A leucine on a surface helix sits at the middle of this site, with glutamates along the same helix and polar loops nearby. It belongs to the target, a response regulatory domain-containing protein from Candidatus Firestonebacteria, of which the sequence here may be a single domain. All structures and effects on binding described below are computed predictions, and none is a laboratory measurement.

Target sequence: MKTILVVDDEENIRQLYSEAFKEEGYNVLLAATGTEGLEMASKNTVDLIILDIRLPDIDGLSVLEKLSRDNKKEVPPVILNSAYSGYENNSNVWLAEKYLIKSGDLEELKNTVKKIVERK

Starting design, a 93-residue minibinder: SYNAAYYLKNGDFILEKLKEAEAALSELEEELGDEYKEVLEEIKDLKSQSYLFSYRYKRAKRNAGKNAALMAEAGRKMAVILEKMQAIIARFQ

Predicted complex (target, then binder):
């Protein structure tokens, strides 16, 4: 069973993604802050991270940078999931597997997750 | 309830109007100050609620013989979202 970590400060988004990805057969871990997300990624086997850019403590691009500099053996792929366009040219975005804008249509997000976790 | 079916058909409409309101509001950021942040957070909350309850309605409809109680609850939540959306839009007309 593949594990997805969702890092998002909006409870409704965490519940939405938890329910949607559990229905798809994933285990889902939830974090409300960037610091909590880093801690959970360190302490758990995580196959993919869905990471919001705007978080209350540290921004998601900084979380992504910290994950990439971690001396851990493996860094899981990261999907940046933002309510906003315009971050595409930030140098830290290139560390992410994919950058997706939040949408009411989860099909693109679900398909992207499936493609990433099923590769190899 | 009858309103659940109506708001499912109009779910995309609610989301599109909230997006339009957010865009219009962003043009007024400097003029509104703290009020801008409060309204923006309300719009963001309504959008995320719309995503969640639209998903729950669709899931209840497709799973195990269409759980009518769950569909009705999601529909009631969507009706509240519509009312709050209309109130926000009225503030900027």
């Amino acid at each position: 069973m593949k594990t997805i970590l969702v890092v998002d400060d909006e409870e409704n988004i965490r519940q939405l993604y938890s329910e949607a990805f559990k229905e798809e057969g994933y285990n889902v871990l939830l974090a409300a802050t960037g610091t909590e997300g880093l801690e959970m990624a360190s302490k758990n086997t995580v196959d993919l991270i869905i990471l919001d850019i705007r978080l209350p403590d540290i921004d998601g691009l900084s979380v992504l940078e910290k994950l990439s500099r971690d001396n851990k053996k493996e860094v899981p792929p990261v999907i940046l999931n933002s309510a906003y366009s315009g971050y595409e040219n930030n140098s830290n975005v290139w560390l992410a597997e994919k950058y997706l804008i939040k949408s009411g249509d989860l099909e693109e997000l679900k398909n992207t997750v499936k493609k990433i976790v099923e590769r190899k | 309830s009858y309103n659940a079916a109506y708001y499912l058909k109009n779910g995309d409409f609610i989301l599109e109007k909230l997006k339009e309101a957010e865009a219009a509001l962003s043009e007024l950021e400097e003029e509104l100050g703290d009020e801008y942040k409060e309204v923006l957070e309300e719009i963001k909350d309504l959008k995320s609620q719309s995503y969640l309850f639209s998903y729950r309605y669709k899931r209840a409809k497709r799973n195990a013989g269409k759980n009518a109680a769950l569909m009705a609850e999601a529909g009631r939540k969507m009706a509240v979202i519509l009312e709050k959306m209309q109130a926000i839009i009225a503030r900027f007309q």

The binder meets the target with its second helix. Its Asp45 and Ser48 hydrogen-bond to target Asn12, and its Tyr51, Leu52 and Tyr55 cover a stretch that includes target Ile13, Leu16 and Ala20. Further along, binder Arg56 and Arg59 form salt bridges with target Glu19, and binder Arg62 pairs with target Glu23. This design is the initial running best, and each mutant is made from the running best and compared with it.

D45N is predicted to be neutral. Binder Asp45, on the second helix, hydrogen-bonds to target Asn12, whereas the similarly sized but uncharged asparagine only brushes target Glu10 and Asn12. The hydrogen bond may be worth little, or its loss may be offset by removing a negative charge near Glu10. The mutation is not kept.

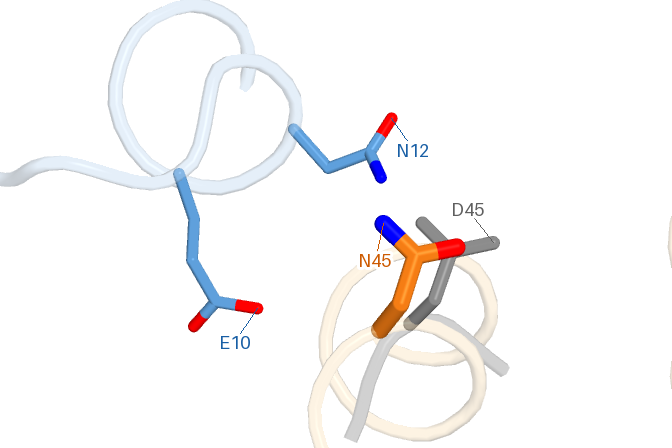
D45N, with the binder's old side chain in gray, its new one in orange, and target Glu10 and Asn12 in blue. Only one of the repeated predictions is pictured each time, with dashes for its possible hydrogen bonds; the text goes by what most predictions agree on, which may be fewer bonds.

L15H+L52Y comes out far behind in the prediction. Binder Leu15, on the first helix, has no consistent contact with the target, while binder Leu52 rests against target Asn12, Gln15 and Leu16. The mutant cannot be placed reliably on the target, so its contacts are unknown. Tyrosine may be too bulky for the leucine's place, or histidine may disturb the binder's first helix, and the pair does not separate these possibilities.

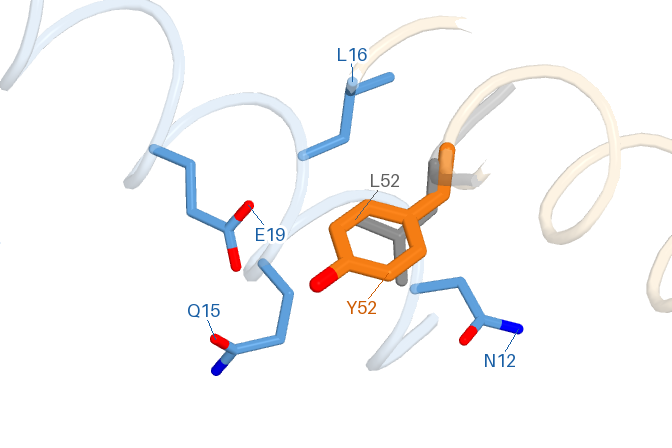
L52Y, with the mutant overlaid on the earlier design's pose beside target Asn12, Gln15, Leu16 and Glu19.

With R56N, predicted affinity decreases sharply. Binder Arg56 lies against target Glu19 and forms a salt bridge with it, and no dependable bound arrangement emerges once it is replaced. Asparagine is short and uncharged and is a poor helix former, so it plausibly fails to reach the glutamate and may also loosen the binding helix. Arg56 stays.

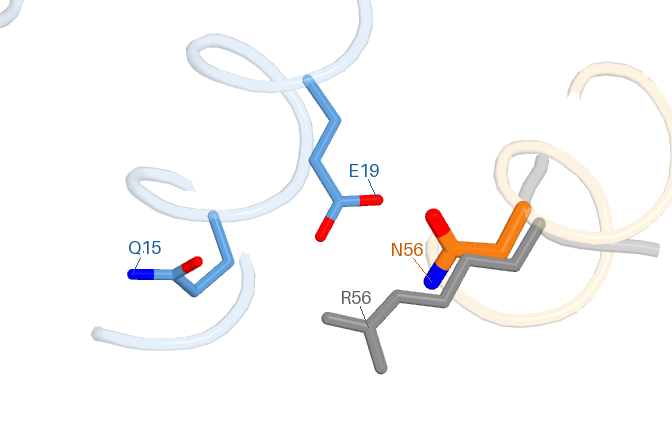
R56N, superimposed on the earlier design's pose, with target Gln15 and Glu19.

S48D is predicted to be strongly deleterious. The small binder Ser48 hydrogen-bonds to target Asn12 and fits against both that residue and Ile13. With aspartate there, the binder's position on the target becomes uncertain. A likely reason is that a larger, charged group is costly to bury in this close spot, especially near the negative charge of target Glu10. The starting design remains the running best.

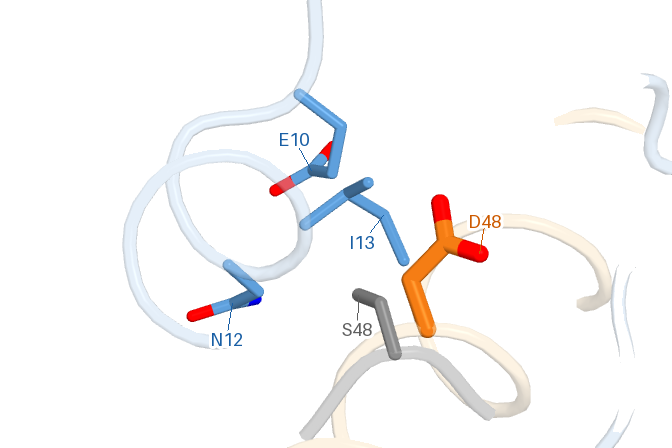
S48D with target Glu10, Asn12 and Ile13.

D45T+A64P comes out ahead in the prediction and becomes the running best. Binder Thr45 gives up the aspartate's hydrogen bond to target Asn12 and only grazes target Glu10 and Asn12. Binder position 64 lies in a loop and makes no lasting target contact as alanine or proline. The contacts do not explain the gain. Proline may stiffen the loop, and threonine removes a charge near an acidic patch, but neither mutation can be credited alone.

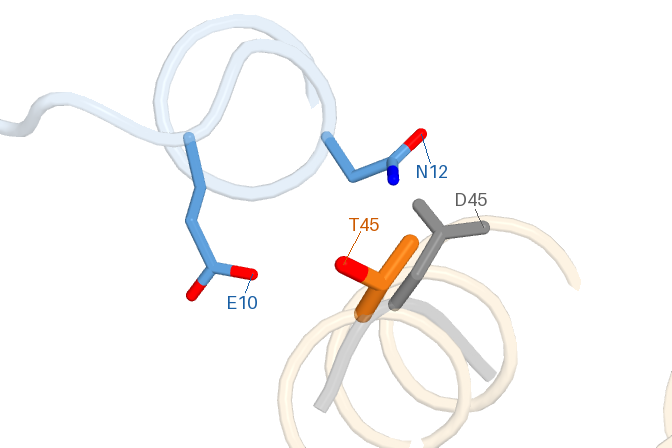
D45T beside target Glu10 and Asn12.

L52N causes a large decrease in predicted affinity and is discarded. Binder Leu52 covers target Leu16 and the neighbouring Asn12 and Gln15, and the mutant yields no trustworthy complex. Asparagine is branched much like leucine but is polar, which suggests that this position needs a hydrophobic surface to set against the target's leucine.

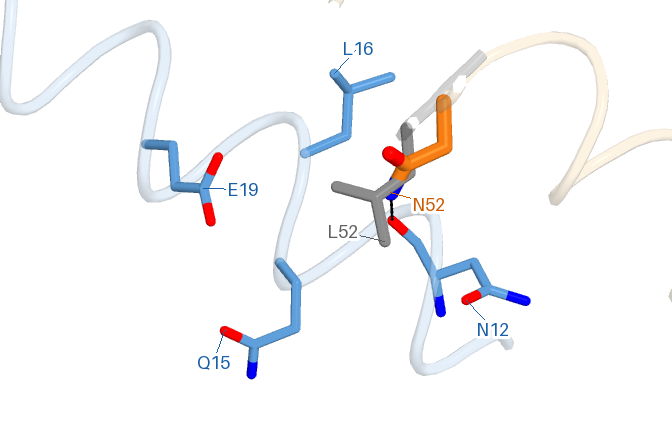
L52N with target Asn12, Gln15, Leu16 and Glu19.

Q49G is predicted to be beneficial, and it joins D45T and A64P in the running best. Binder position 49, on the second helix, makes only glancing contact with target Asn12 before and after the change, so the contacts offer no explanation. Glycine usually destabilizes a helix, though here the removal of a side chain might let the two helices settle together more easily.

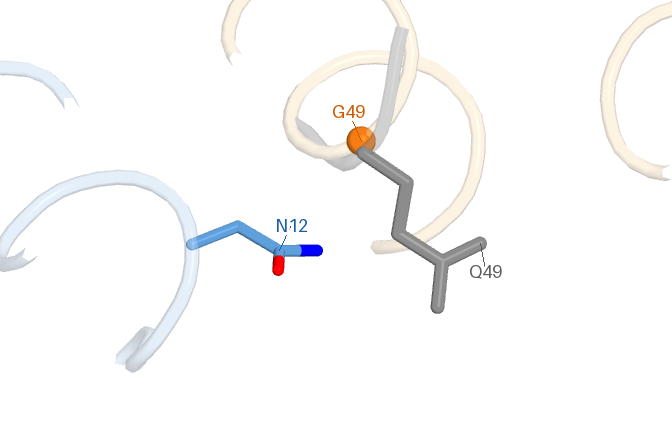
Q49G next to target Asn12.

R56Y leaves predicted affinity about the same. The salt bridge from binder Arg56 to target Glu19 is lost, but the tyrosine lies against Glu19 and hydrogen-bonds to target Gln15. Meanwhile binder Arg59 moves its salt bridge from target Glu23 to Glu19. Set beside R56N, this suggests that position 56 can do without a charge if its side chain is large enough to reach the target helix, perhaps helped by the neighbouring arginine. The running best retains Arg56.

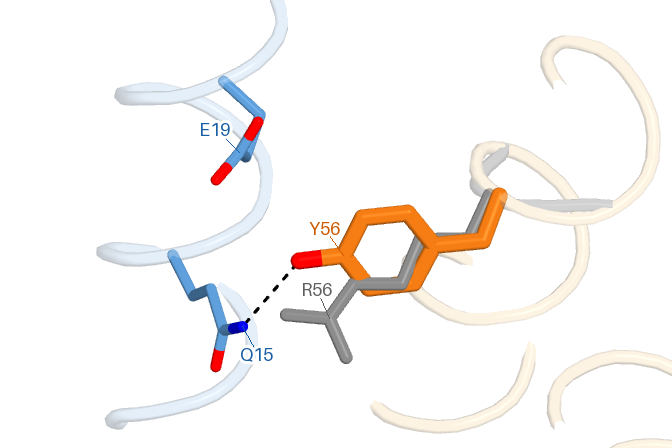
R56Y with target Gln15 and Glu19.

T45E+Y51M comes out level in the prediction and is not carried forward. Binder Glu45, like the threonine, only skims target Glu10 and Asn12. Binder Tyr51 in the running best lies along the target loop of Lys102, Ser103 and Gly104, while methionine keeps Ser103 and reaches the hydrophobic target Ile13 and Leu16. On the binder's first helix, Asp12 gains a hydrogen bond to the backbone of target Gly104, and Leu15 comes to rest on target Ser103. One set of contacts seems to be traded for another of similar worth.

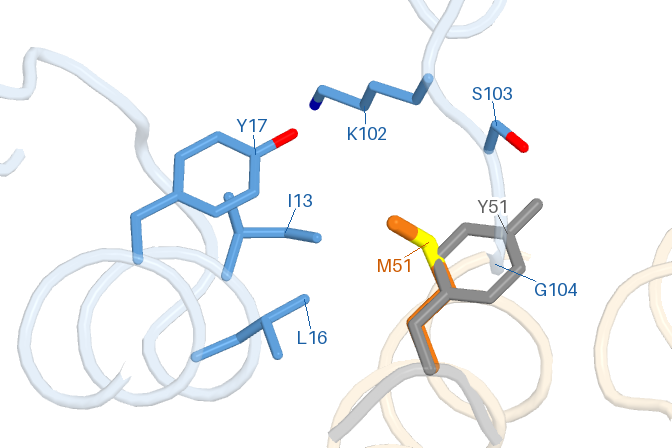
Y51M among target Ile13, Leu16, Tyr17, Lys102, Ser103 and Gly104.

With E27K, predicted affinity increases, and the mutation enters the running best. Binder position 27 is on the first helix, and neither glutamate nor lysine has a persistent contact with the target, so direct contacts do not account for the result. The charge reversal may suit an acidic site at long range, or it may alter interactions within the binder.

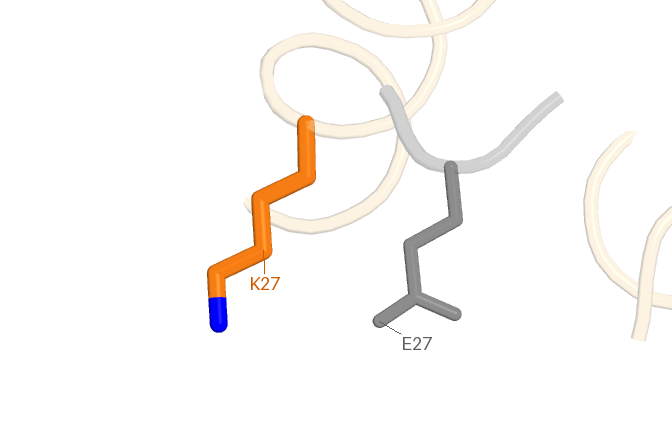
E27K, with the old binder overlaid on the new pose and no target residue near enough to draw.

E29Q is neutral in the prediction. Binder Glu29, also on the first helix, makes faint contact with target Tyr84, and the glutamine has no regular partner on the target. That peripheral contact appears to contribute little, and removing a negative charge from this helix is evidently not always a gain. Glu29 stays.

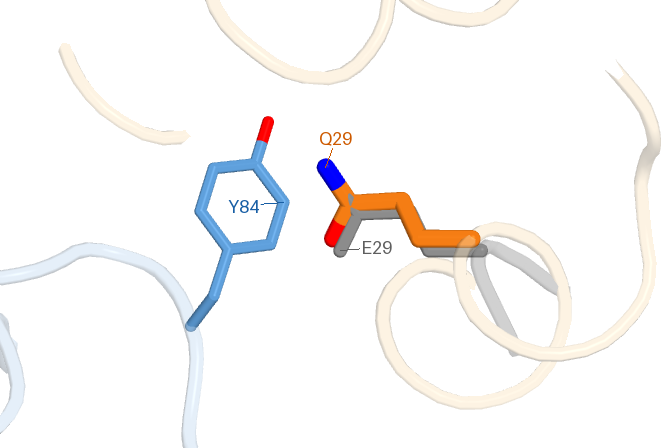
E29Q with target Tyr84.

For L15M+K44R, predicted affinity is essentially unchanged. Binder position 15 has no stable target contact as either leucine or methionine. Binder Lys44, on the second helix, forms a salt bridge with target Asp9 and leans on target Glu10. Arginine bridges to target Asp9, Glu10 and Asp52, but it also comes close to the positive target Arg54 and Lys102, so repulsion may cancel the added attraction. Neither mutation is kept.

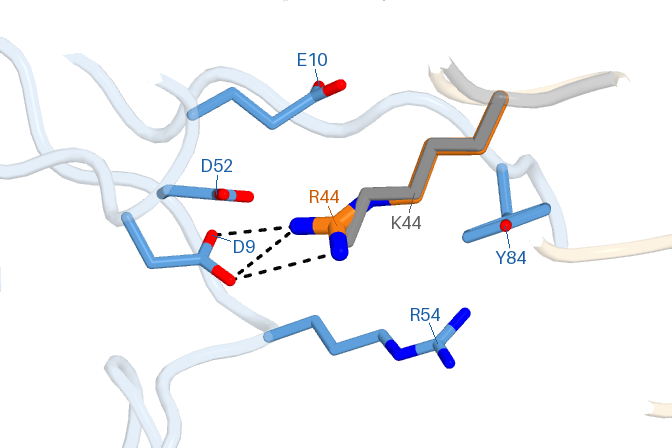
K44R, from L15M+K44R, with target Asp9, Glu10, Asp52, Arg54 and Tyr84.

Y51H falls far behind the running best in the prediction. Histidine sits against target Ser103 and Gly104 just as binder Tyr51 does, so the list of partners does not explain the loss. Since methionine is tolerated here in T45E+Y51M, an aromatic ring seems to matter less than a sizeable nonpolar surface, which the smaller, more polar histidine may fail to supply.

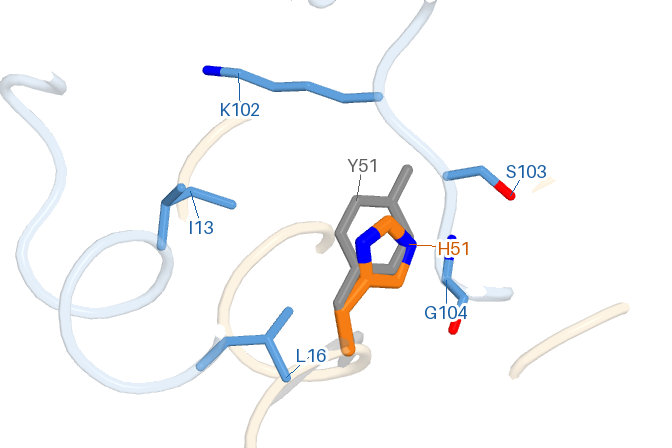
Y51H with target Ile13, Leu16, Lys102, Ser103 and Gly104.

L52Q is predicted to be highly deleterious. Glutamine keeps the contacts of binder Leu52 with target Asn12, Gln15 and Leu16, and even adds hydrogen bonds to target Glu19 and the backbone of Leu16. These probably do not repay the cost of stripping water from an amide and losing leucine's hydrophobic packing. The result agrees with L52N and shows that extra hydrogen bonds need not improve a design. Leu52 is retained.

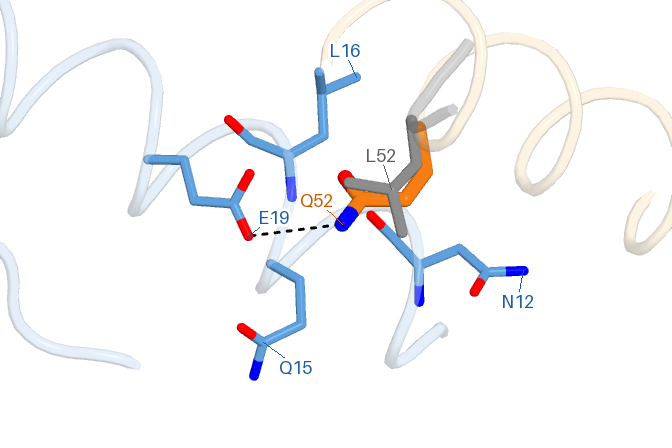
L52Q with target Asn12, Gln15, Leu16 and Glu19.

K44R+Y51L lowers predicted affinity and is set aside. Binder Arg44 again extends the lysine's pairing with target Asp9 to Glu10 and Asp52, while pressing against the like-charged target Arg54. Where binder Tyr51 rests on target Ser103 and Gly104, leucine makes only light contact with those residues and with target Ile13 and Leu16. Looser packing at position 51 is a plausible cause, though the two mutations arrive together.

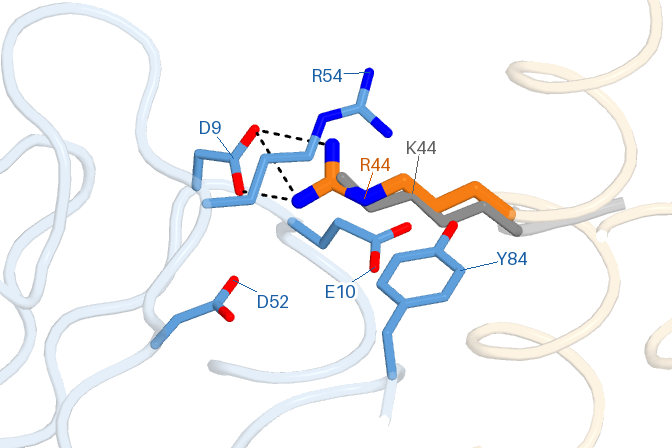
K44R, from K44R+Y51L, with target Asp9, Glu10, Asp52, Arg54 and Tyr84.

K44R alone is predicted to be neutral, so the binder keeps Lys44. The arginine forms salt bridges with target Asp9, Glu10 and Asp52, where lysine pairs only with Asp9, but it again lies near target Arg54 and Lys102. Attraction and repulsion appear to balance in this patch of mixed charge. By inference, Y51L is the likelier source of the loss in K44R+Y51L.

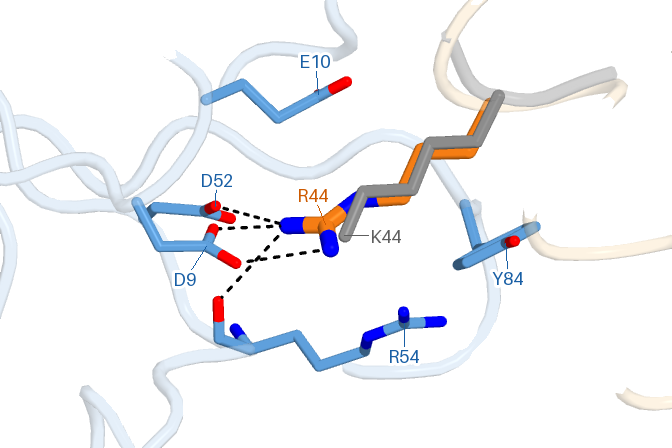
K44R as a single mutation, with target Asp9, Glu10, Asp52, Arg54 and Tyr84.

With Y55F+R59F, predicted affinity decreases steeply. Binder Tyr55 lies across target Leu16, Glu19 and Ala20 and hydrogen-bonds to target Glu23, while binder Arg59 forms a salt bridge with Glu19. No reliable placement is found for the mutant. Phenylalanine has neither the hydroxyl nor the charge, so the target's glutamates would probably face nonpolar rings in place of polar partners. The share due to each mutation is unknown, and both are dropped.

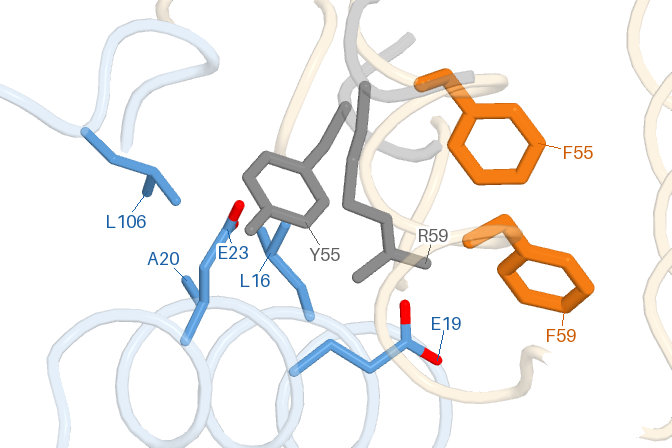
Y55F+R59F, overlaid on the earlier design's pose, with target Leu16, Glu19, Ala20, Glu23 and Leu106.

The best design overall carries E27K+D45T+Q49G+A64P. It comes out far ahead of the starting design in the prediction, and its interface is modelled with confidence.

Final sequence: SYNAAYYLKNGDFILEKLKEAEAALSKLEEELGDEYKEVLEEIKTLKSGSYLFSYRYKRAKRNPGKNAALMAEAGRKMAVILEKMQAIIARFQ

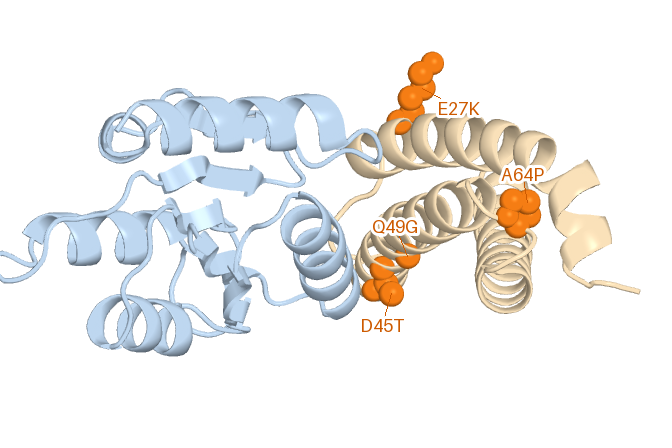
The whole final complex, with the target in pale blue, the binder in pale orange and the side chains that differ from the start as orange spheres.

Against this target, the predictions favor a binder helix with a nonpolar middle and positive charges toward both ends. At the centre, binder position 52 does best as leucine against target Leu16. Position 51 suits a long, largely nonpolar side chain, with tyrosine lying on target Ser103 and Gly104 and methionine apparently tolerated. Position 48 suits a small, uncharged serine, which in the final design hydrogen-bonds to target Glu10 and Asn12 and fits against Ile13. Binder Tyr55 combines packing over target Leu16, Glu19 and Ala20 with a hydrogen bond to Glu23.

Around that core, the favored design pairs binder Lys44 with target Asp9, binder Arg56 and Arg59 with target Glu19, and binder Arg62 with target Glu23. Arginine at 44 or tyrosine at 56 is predicted to serve about as well. The predictions disfavor polar amides at binder position 52, aspartate at 48, histidine and probably leucine at 51, a short asparagine at 56, and phenylalanines at 55 and 59 together. The predicted gains all come from mutations at the rim of the interface or away from it, with the central contact residues left in place.